Biochemist: The target is an XRE-family helix-turn-helix transcriptional regulator from Eubacteriales.

Target sequence: MNFDYKLMGRRIKQRRKELKISQSEFAEKLGISNNHLSAIENGHEKPSFDLFIRICEELKVTSDALTLGAMNTNNPPQQIIDNLKLCSKRDMDIVHRIIEILIQNPEE

Starting minibinder: HFSPEEEEEFQHQKIVAFTRLELILRRVKSEELKNRLINPVKIPFKKNVKAIGLSDEEAEREFQEVLEKARKFVEKMQ

Predicted structure:
């Protein structure tokens, strides 16, 4: 499953703007060049893992706020079905319980 | 030792595993269920990083580092 880094970059930029942080100010906080941050926000470069964690911390978001929908395929329902076929019977029970938790605790 | 493409893939795989682990650690309340869900994240991570050149021991160590960082992140972010 591939991340859509262009979508992730847009979410980074949007959240930075919500916090009223300029691009140059944010690059300084992250310890990277303005060009590097610009490339990440445009989706031209992928952040390293450590940088990704720092971005989440500085923007005060959970990782799924930046990655939700970025892990999509052209056929999300079929991708889910294909992944379930790889699950053992024990793992399927666990997946079912997670689904129940999510249904009972919808995002507010 | 990694080509730029392999290094980029390695970093990507850590982000993928972290995102999955952070969701589990943050959203799943049962400790027993958390522990059961960690292994399904580990298996594809190790397979993918071994495909770019890590040994099994290196892949295991890297996964444990990602898991530890996810635990600290969840604690920090509340």
């Amino acid at each position: 499953m591939n991340f859509d880094y262009k979508l992730m970059g847009r979410r980074i930029k949007q959240r930075r703007k919500e916090l009223k942080i300029s691009q140059s100010e944010f690059a300084e906080k992250l310890g990277i060049s303005n060009n590097h941050l610009s490339a990440i926000e445009n989706g031209h470069e992928k952040p390293s893992f450590d940088l990704f964690i720092r971005i989440c911390e500085e923007l005060k978001v959970t990782s799924d706020a930046l990655t939700l929908g970025a892990m999509n395929t052209n056929n999300p329902p079929q991708q889910i079905i294909d992944n379930l076929k790889l699950c053992s019977k024990r793992d399927m029970d666990i997946v079912h319980r997670i689904i129940e938790i999510l249904i009972q605790n919808p995002e507010e | 030792h990694f080509s730029p493409e392999e290094e980029e893939e390695f970093q990507h795989q850590k982000i993928v595993a972290f995102t999955r682990l952070e969701l589990i650690l943050r959203r799943v309340k049962s400790e027993e269920l958390k522990n059961r869900l960690i292994n399904p994240v580990k298996i594809p991570f190790k397979k993918n990083v071994k495909a770019i050149g890590l040994s099994d021991e290196e892949a295991e160590r890297e996964f444990q580092e990602v898991l530890e960082k996810a635990r600290k992140f969840v604690e920090k972010m509340q």

Structural biologist: Every structure and binding outcome here is computed, not measured.

Biochemist: What happens when binder glutamate 8 goes to methionine and arginine 26 to glutamine?

Structural biologist: That candidate comes out far behind in the prediction, with no reliable placement on the target. In the parent's first helix, Glu8 touches target Lys46, while Arg26 touches Thr62 and forms a salt bridge with Asp64. Losing that bridge may hurt, but the two mutations can't be separated.

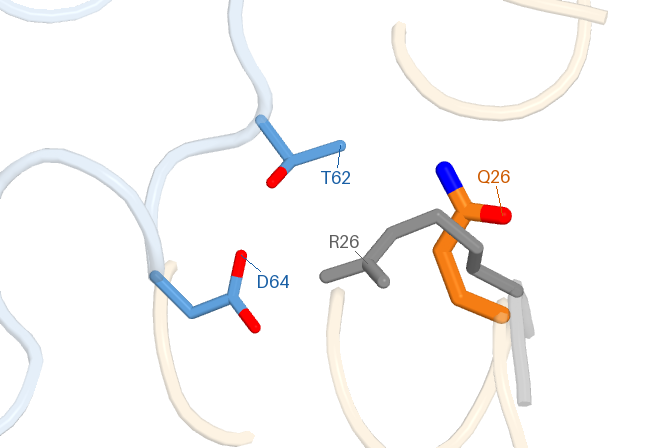
Arginine 26 to glutamine beside Thr62 and Asp64, with the old side chain gray, the new one orange and target residues blue. Dashes in these pictures mark polar contacts in a single prediction; only those that persist from model to model count as bonds in the text.

Biochemist: And phenylalanine 18 to lysine?

Structural biologist: Far behind in the prediction, without a dependable pose. Phe18 lies against target Phe49, Phe52, Ile53 and Ser63, a mostly greasy patch where burying a charge is probably costly.

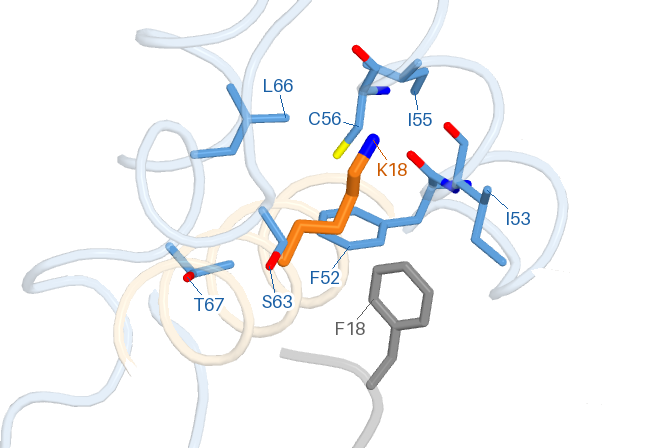
Phenylalanine 18 to lysine, overlaid on the parent's pose near target Phe52, Ile53 and Ser63.

Biochemist: What about threonine 19 to isoleucine with arginine 27 to lysine?

Structural biologist: This pair comes out ahead in the prediction and becomes the parent. Thr19 touches target Phe3, Ser63 and Thr67; isoleucine gives up Ser63 and adds Phe52 and Met71. Position 27 only grazes the target either way. Extra hydrophobic packing is a plausible reason, though neither mutation is tested alone.

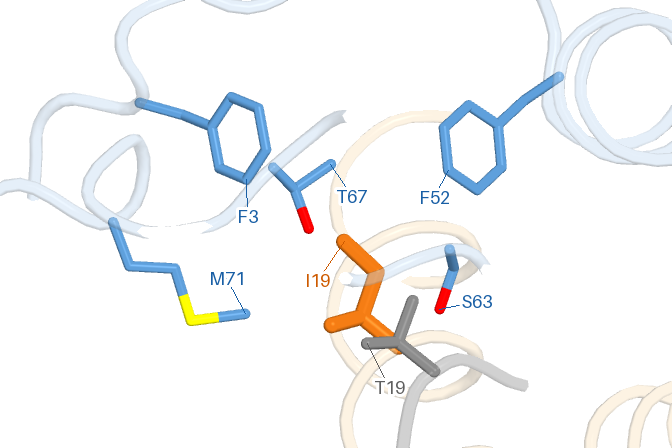
Threonine 19 to isoleucine among target Phe3, Phe52, Ser63, Thr67 and Met71.

Biochemist: Isoleucine 15 to lysine, arginine 36 to tyrosine and methionine 77 to asparagine?

Structural biologist: The prediction puts that far behind, with no trustworthy pose. Ile15 normally meets target Pro47, Phe49 and Phe52. Arg36, in the second helix, pairs with target Asp91, and Met77, in the third, touches Lys60 and Val61. I suspect the charge among aromatic rings, but any of these mutations could contribute.

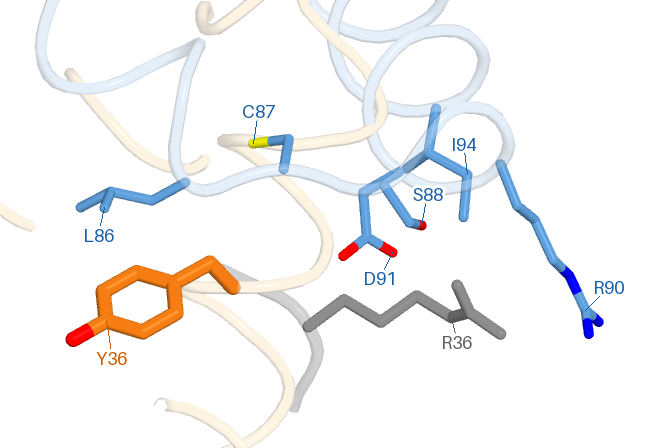
Arginine 36 to tyrosine, overlaid on the parent's pose near target Arg90, Asp91 and Ile94.

Biochemist: How does lysine 14 to serine fare?

Structural biologist: It falls far behind in the prediction, and docking becomes uncertain. Lys14 rests on target Phe49. Lysine's long hydrocarbon stem can cover a ring that serine is probably too short to reach.

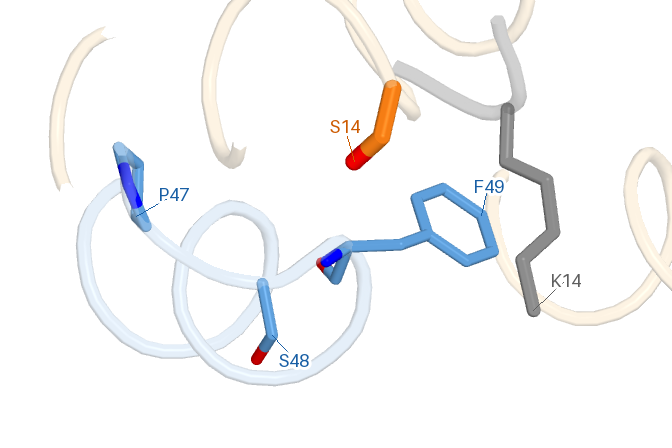
Lysine 14 to serine, overlaid on the parent's pose beside target Pro47, Ser48 and Phe49.

Biochemist: And phenylalanine 18 to serine?

Structural biologist: Far behind in the prediction too. Serine keeps target Phe49 but loses Phe52, Ile53 and Ser63. The binder shifts, and its Lys69 comes off Ile53. Together with the lysine result, this suggests position 18 needs nonpolar bulk.

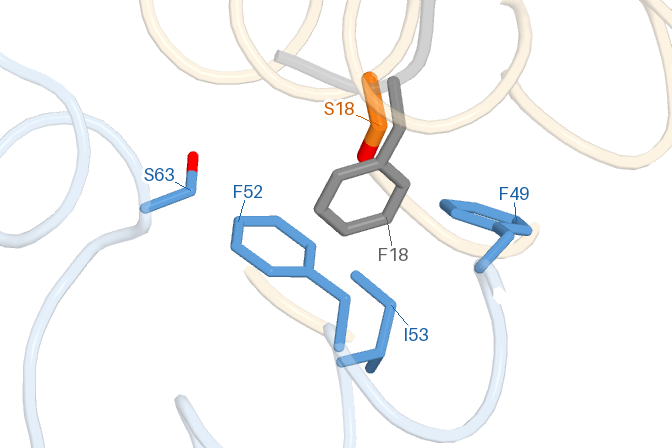
Phenylalanine 18 to serine with target Phe49, Phe52, Ile53 and Ser63.

Biochemist: Isoleucine 15 to glycine, plus glutamate 22 to aspartate?

Structural biologist: That candidate lands far behind in the prediction, with no convincing pose. Glycine removes the side chain covering target Phe49 and Phe52 and tends to weaken helices. Glu22 hydrogen-bonds to both the backbone and side chain of target Ser63, which the shorter aspartate may not manage. Either could be responsible.

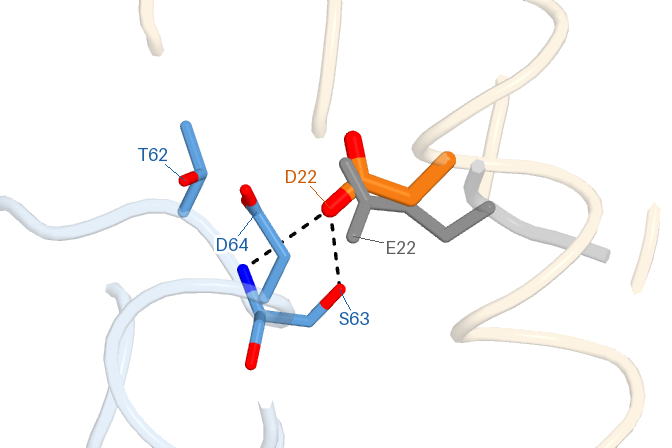
Glutamate 22 to aspartate beside target Thr62, Ser63 and Asp64.

Biochemist: What of histidine 12 to phenylalanine, leucine 33 to glutamate and arginine 36 to leucine?

Structural biologist: They come out about level in the prediction, so the parent stays. Phe12 loses histidine's hydrogen bond to target Tyr5, keeps packing against it and Phe3, and adds Met1. Glu33 trades target Ile94 for a salt bridge with Arg97. Leu36 retains Ile94 but loses both the attraction to Asp91 and the like-charge encounter with Arg90. Gains and losses may cancel.

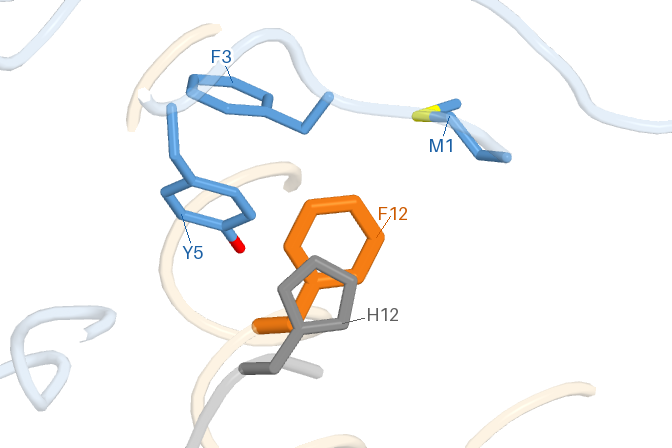
Histidine 12 to phenylalanine with target Met1, Phe3 and Tyr5.

Biochemist: Glutamate 8 to glutamine?

Structural biologist: Essentially even in the prediction, and not kept. The parent's salt bridge to target Lys46 fades to a glancing touch, so that charge pair seems dispensable.

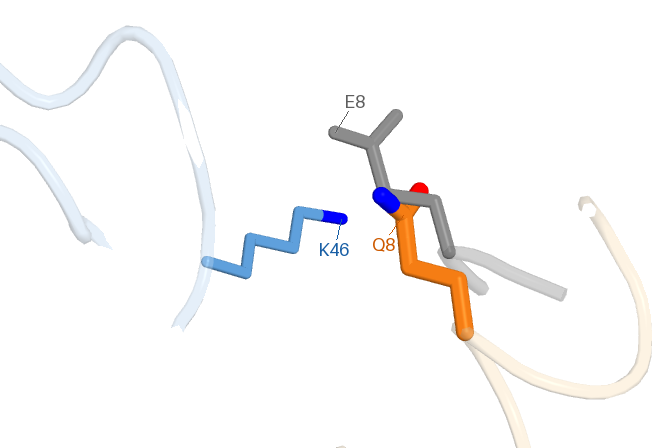
Glutamate 8 to glutamine beside target Lys46.

Biochemist: And lysine 69 to glutamate?

Structural biologist: In the prediction it drops far behind and finds no reliable pose. From the third helix, Lys69 lies across target Phe49 and Ile53 and pairs with Asp50. Reversing the charge likely turns that attraction into repulsion.

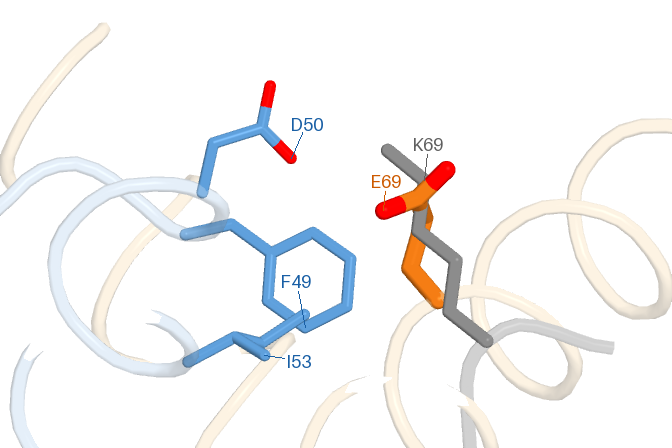
Lysine 69 to glutamate, overlaid on the parent's pose near target Phe49, Asp50 and Ile53.

Biochemist: What about valine 16 to phenylalanine with valine 66 to aspartate?

Structural biologist: The pair comes out far behind in the prediction, its placement unresolved. Val16 touches target Met1, and Val66 touches Phe49. The larger ring could crowd the interface, or aspartate could sit badly against Phe49.

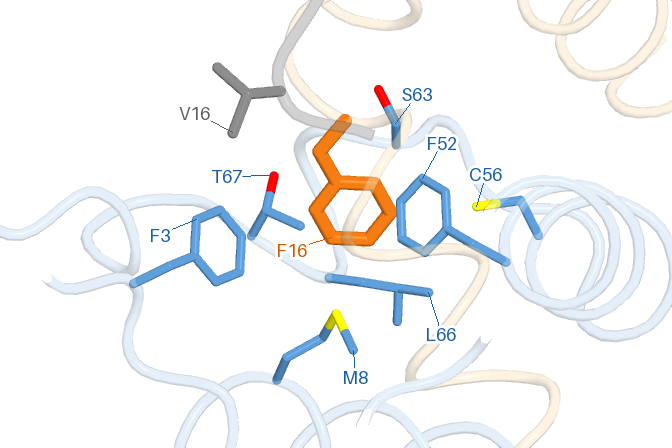
Valine 16 to phenylalanine, overlaid on the parent's pose with target residues including Phe3, Met8 and Phe52.

Biochemist: Histidine 12 to isoleucine and arginine 26 to threonine?

Structural biologist: Far behind in the prediction. Ile12 still touches target Tyr5 but loses the hydrogen bond and Phe3. Thr26 holds neither Thr62 nor Asp64. The pose moves, taking binder Leu33 off target Ile94. Both candidates replacing Arg26 trail badly, which hints at its importance without isolating it.

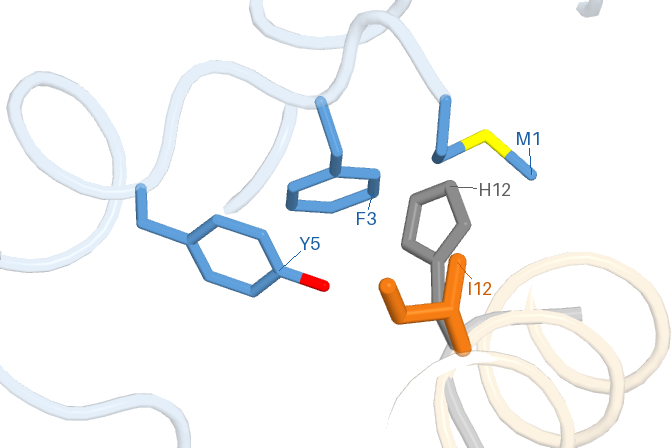
Histidine 12 to isoleucine with target Met1, Phe3 and Tyr5.

Biochemist: How about glutamine 13 to isoleucine, lysine 14 to aspartate and valine 66 to tyrosine?

Structural biologist: The prediction leaves this far behind, with no credible pose. Gln13 has no stable target contact, but Lys14 and Val66 both border target Phe49. Since serine at 14 is already damaging alone, another short polar residue there might suffice, though tyrosine could also crowd the ring.

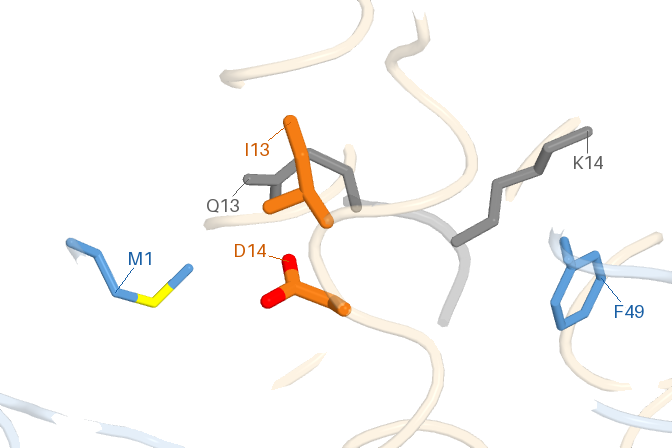
Lysine 14 to aspartate and glutamine 13 to isoleucine, overlaid on the parent's pose near target Met1 and Phe49.

Biochemist: And leucine 33 to glutamate by itself?

Structural biologist: It comes out ahead in the prediction and is carried forward. Leu33's contact with target Ile94 disappears, and glutamate finds no steady partner, not even Arg97. Elsewhere, binder Leu23 picks up target Leu102. These contacts don't clearly explain the gain.

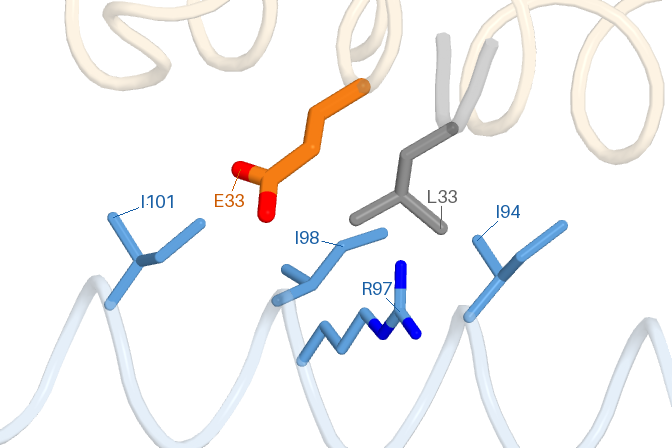
Leucine 33 to glutamate near target Ile94, Arg97, Ile98 and Ile101.

Biochemist: Glutamate 22 to lysine?

Structural biologist: That ends up far behind in the prediction, with no dependable pose. A positive charge might seem to suit nearby target Asp64, but lysine cannot accept the hydrogen bonds glutamate can take from Ser63. Those bonds appear to matter more.

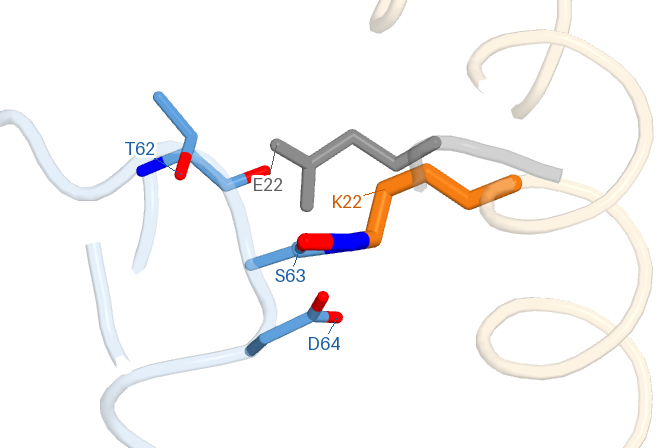
Glutamate 22 to lysine beside target Thr62, Ser63 and Asp64.

Biochemist: What happens with isoleucine 15 to asparagine and proline 40 to isoleucine?

Structural biologist: They come out far behind in the prediction. Asn15 still meets target Phe49 and Phe52 and hydrogen-bonds to the backbone of Pro47, but the pose shifts, and binder Leu23, Leu37 and Phe73 each lose a contact. Position 40 has no steady target contact either way. A polar amide probably suits those rings poorly, though replacing proline could also reshape the second helix.

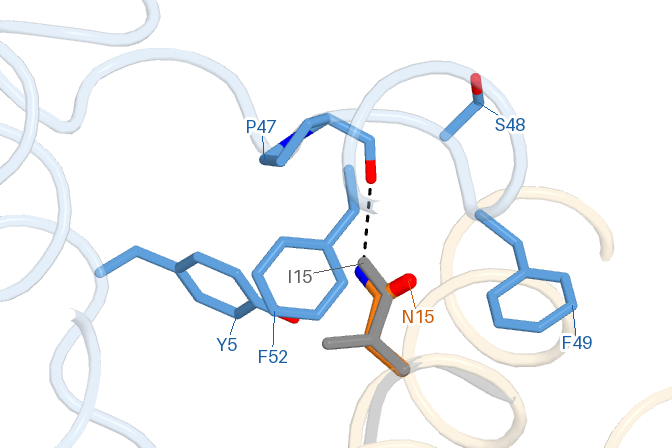
Isoleucine 15 to asparagine near target Pro47, Phe49 and Phe52, with the parent overlaid on the new pose.

Biochemist: Glutamine 64 to glutamate, in the binder?

Structural biologist: About level in the prediction, so the parent stands. Neither residue engages the target. Binder Leu23 loses target Leu102, suggesting that contact counts for little.

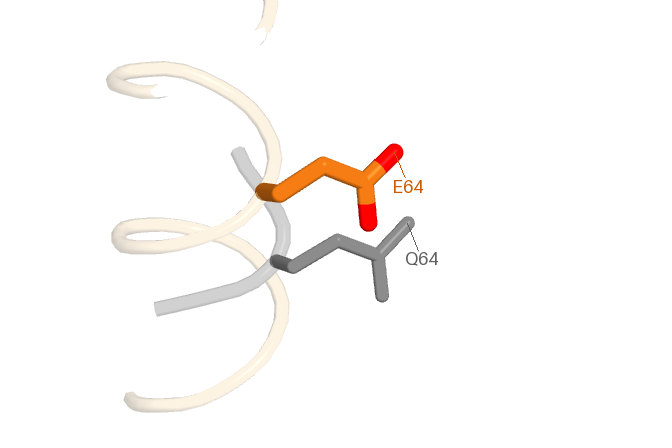
Glutamine 64 to glutamate, with no target residue close enough to draw.

Biochemist: And histidine 12 to phenylalanine, arginine 20 to lysine and leucine 23 to glycine?

Structural biologist: This candidate comes out ahead in the prediction and replaces the parent. Phe12 keeps target Phe3, drops Tyr5 and adds Met1. Position 20 goes from brushing target Met1 and Met71 to brushing Asp82, while Gly23 leaves Leu102 and skims Leu86. The pose shifts: binder Lys27 gains a salt bridge with target Asp64, as Ile15 loses Pro47, Ile19 loses Phe3 and Leu37 loses Ile98. The new seating may help, but no single mutation can take the credit.

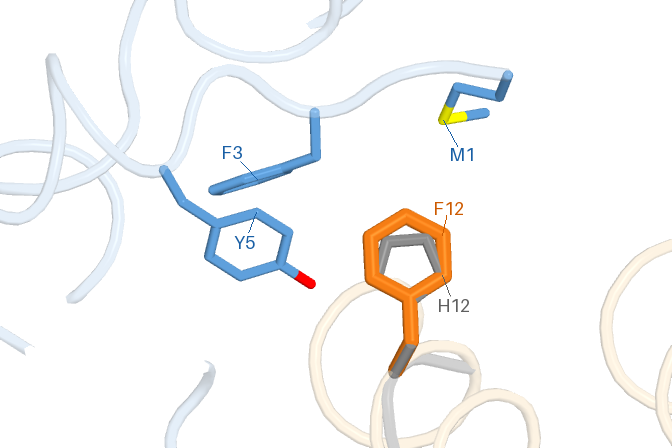
Histidine 12 to phenylalanine near target Met1, Phe3 and Tyr5, with the parent overlaid on the new pose.

Biochemist: Which design is best overall?

Structural biologist: That last one, far ahead of the start in the prediction and with a confidently modelled interface. It carries Phe12, Ile19, Lys20, Gly23, Lys27 and Glu33.

Final sequence: HFSPEEEEEFQFQKIVAFIKLEGILRKVKSEEEKNRLINPVKIPFKKNVKAIGLSDEEAEREFQEVLEKARKFVEKMQ

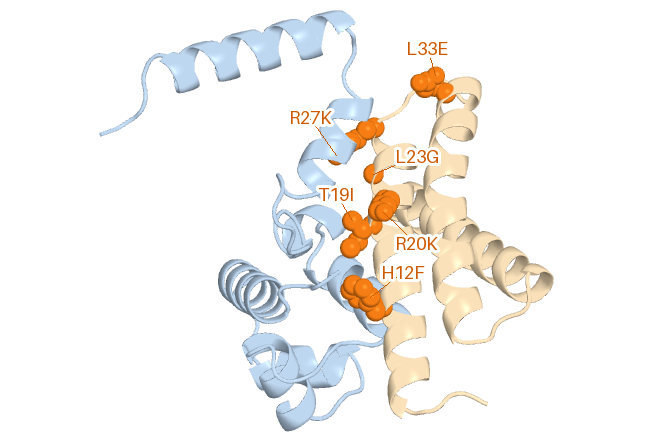
The final complex, target pale blue and binder pale orange, with side chains that differ from the start as orange spheres.

Biochemist: So what does this target want from a binder?

Structural biologist: The predictions favor nonpolar cover for target Phe49, Phe52 and Ile53: a large ring at binder position 18 and lysine's long stem at 14. With less certainty, they favor branched hydrophobic residues at 15, 19 and 66. Around that patch, they favor Glu22 hydrogen-bonding to target Ser63, Lys69 pairing with Asp50, and probably positive residues at 26 and 27 facing Asp64. Position 12 accommodates histidine or phenylalanine, 33 does better with glutamate than leucine, and 8 and 64 tolerate swapping glutamate and glutamine. They disfavor short polar residues at 14 and 18, lysine in the hydrophobic center, and reversed charges at 22 or 69.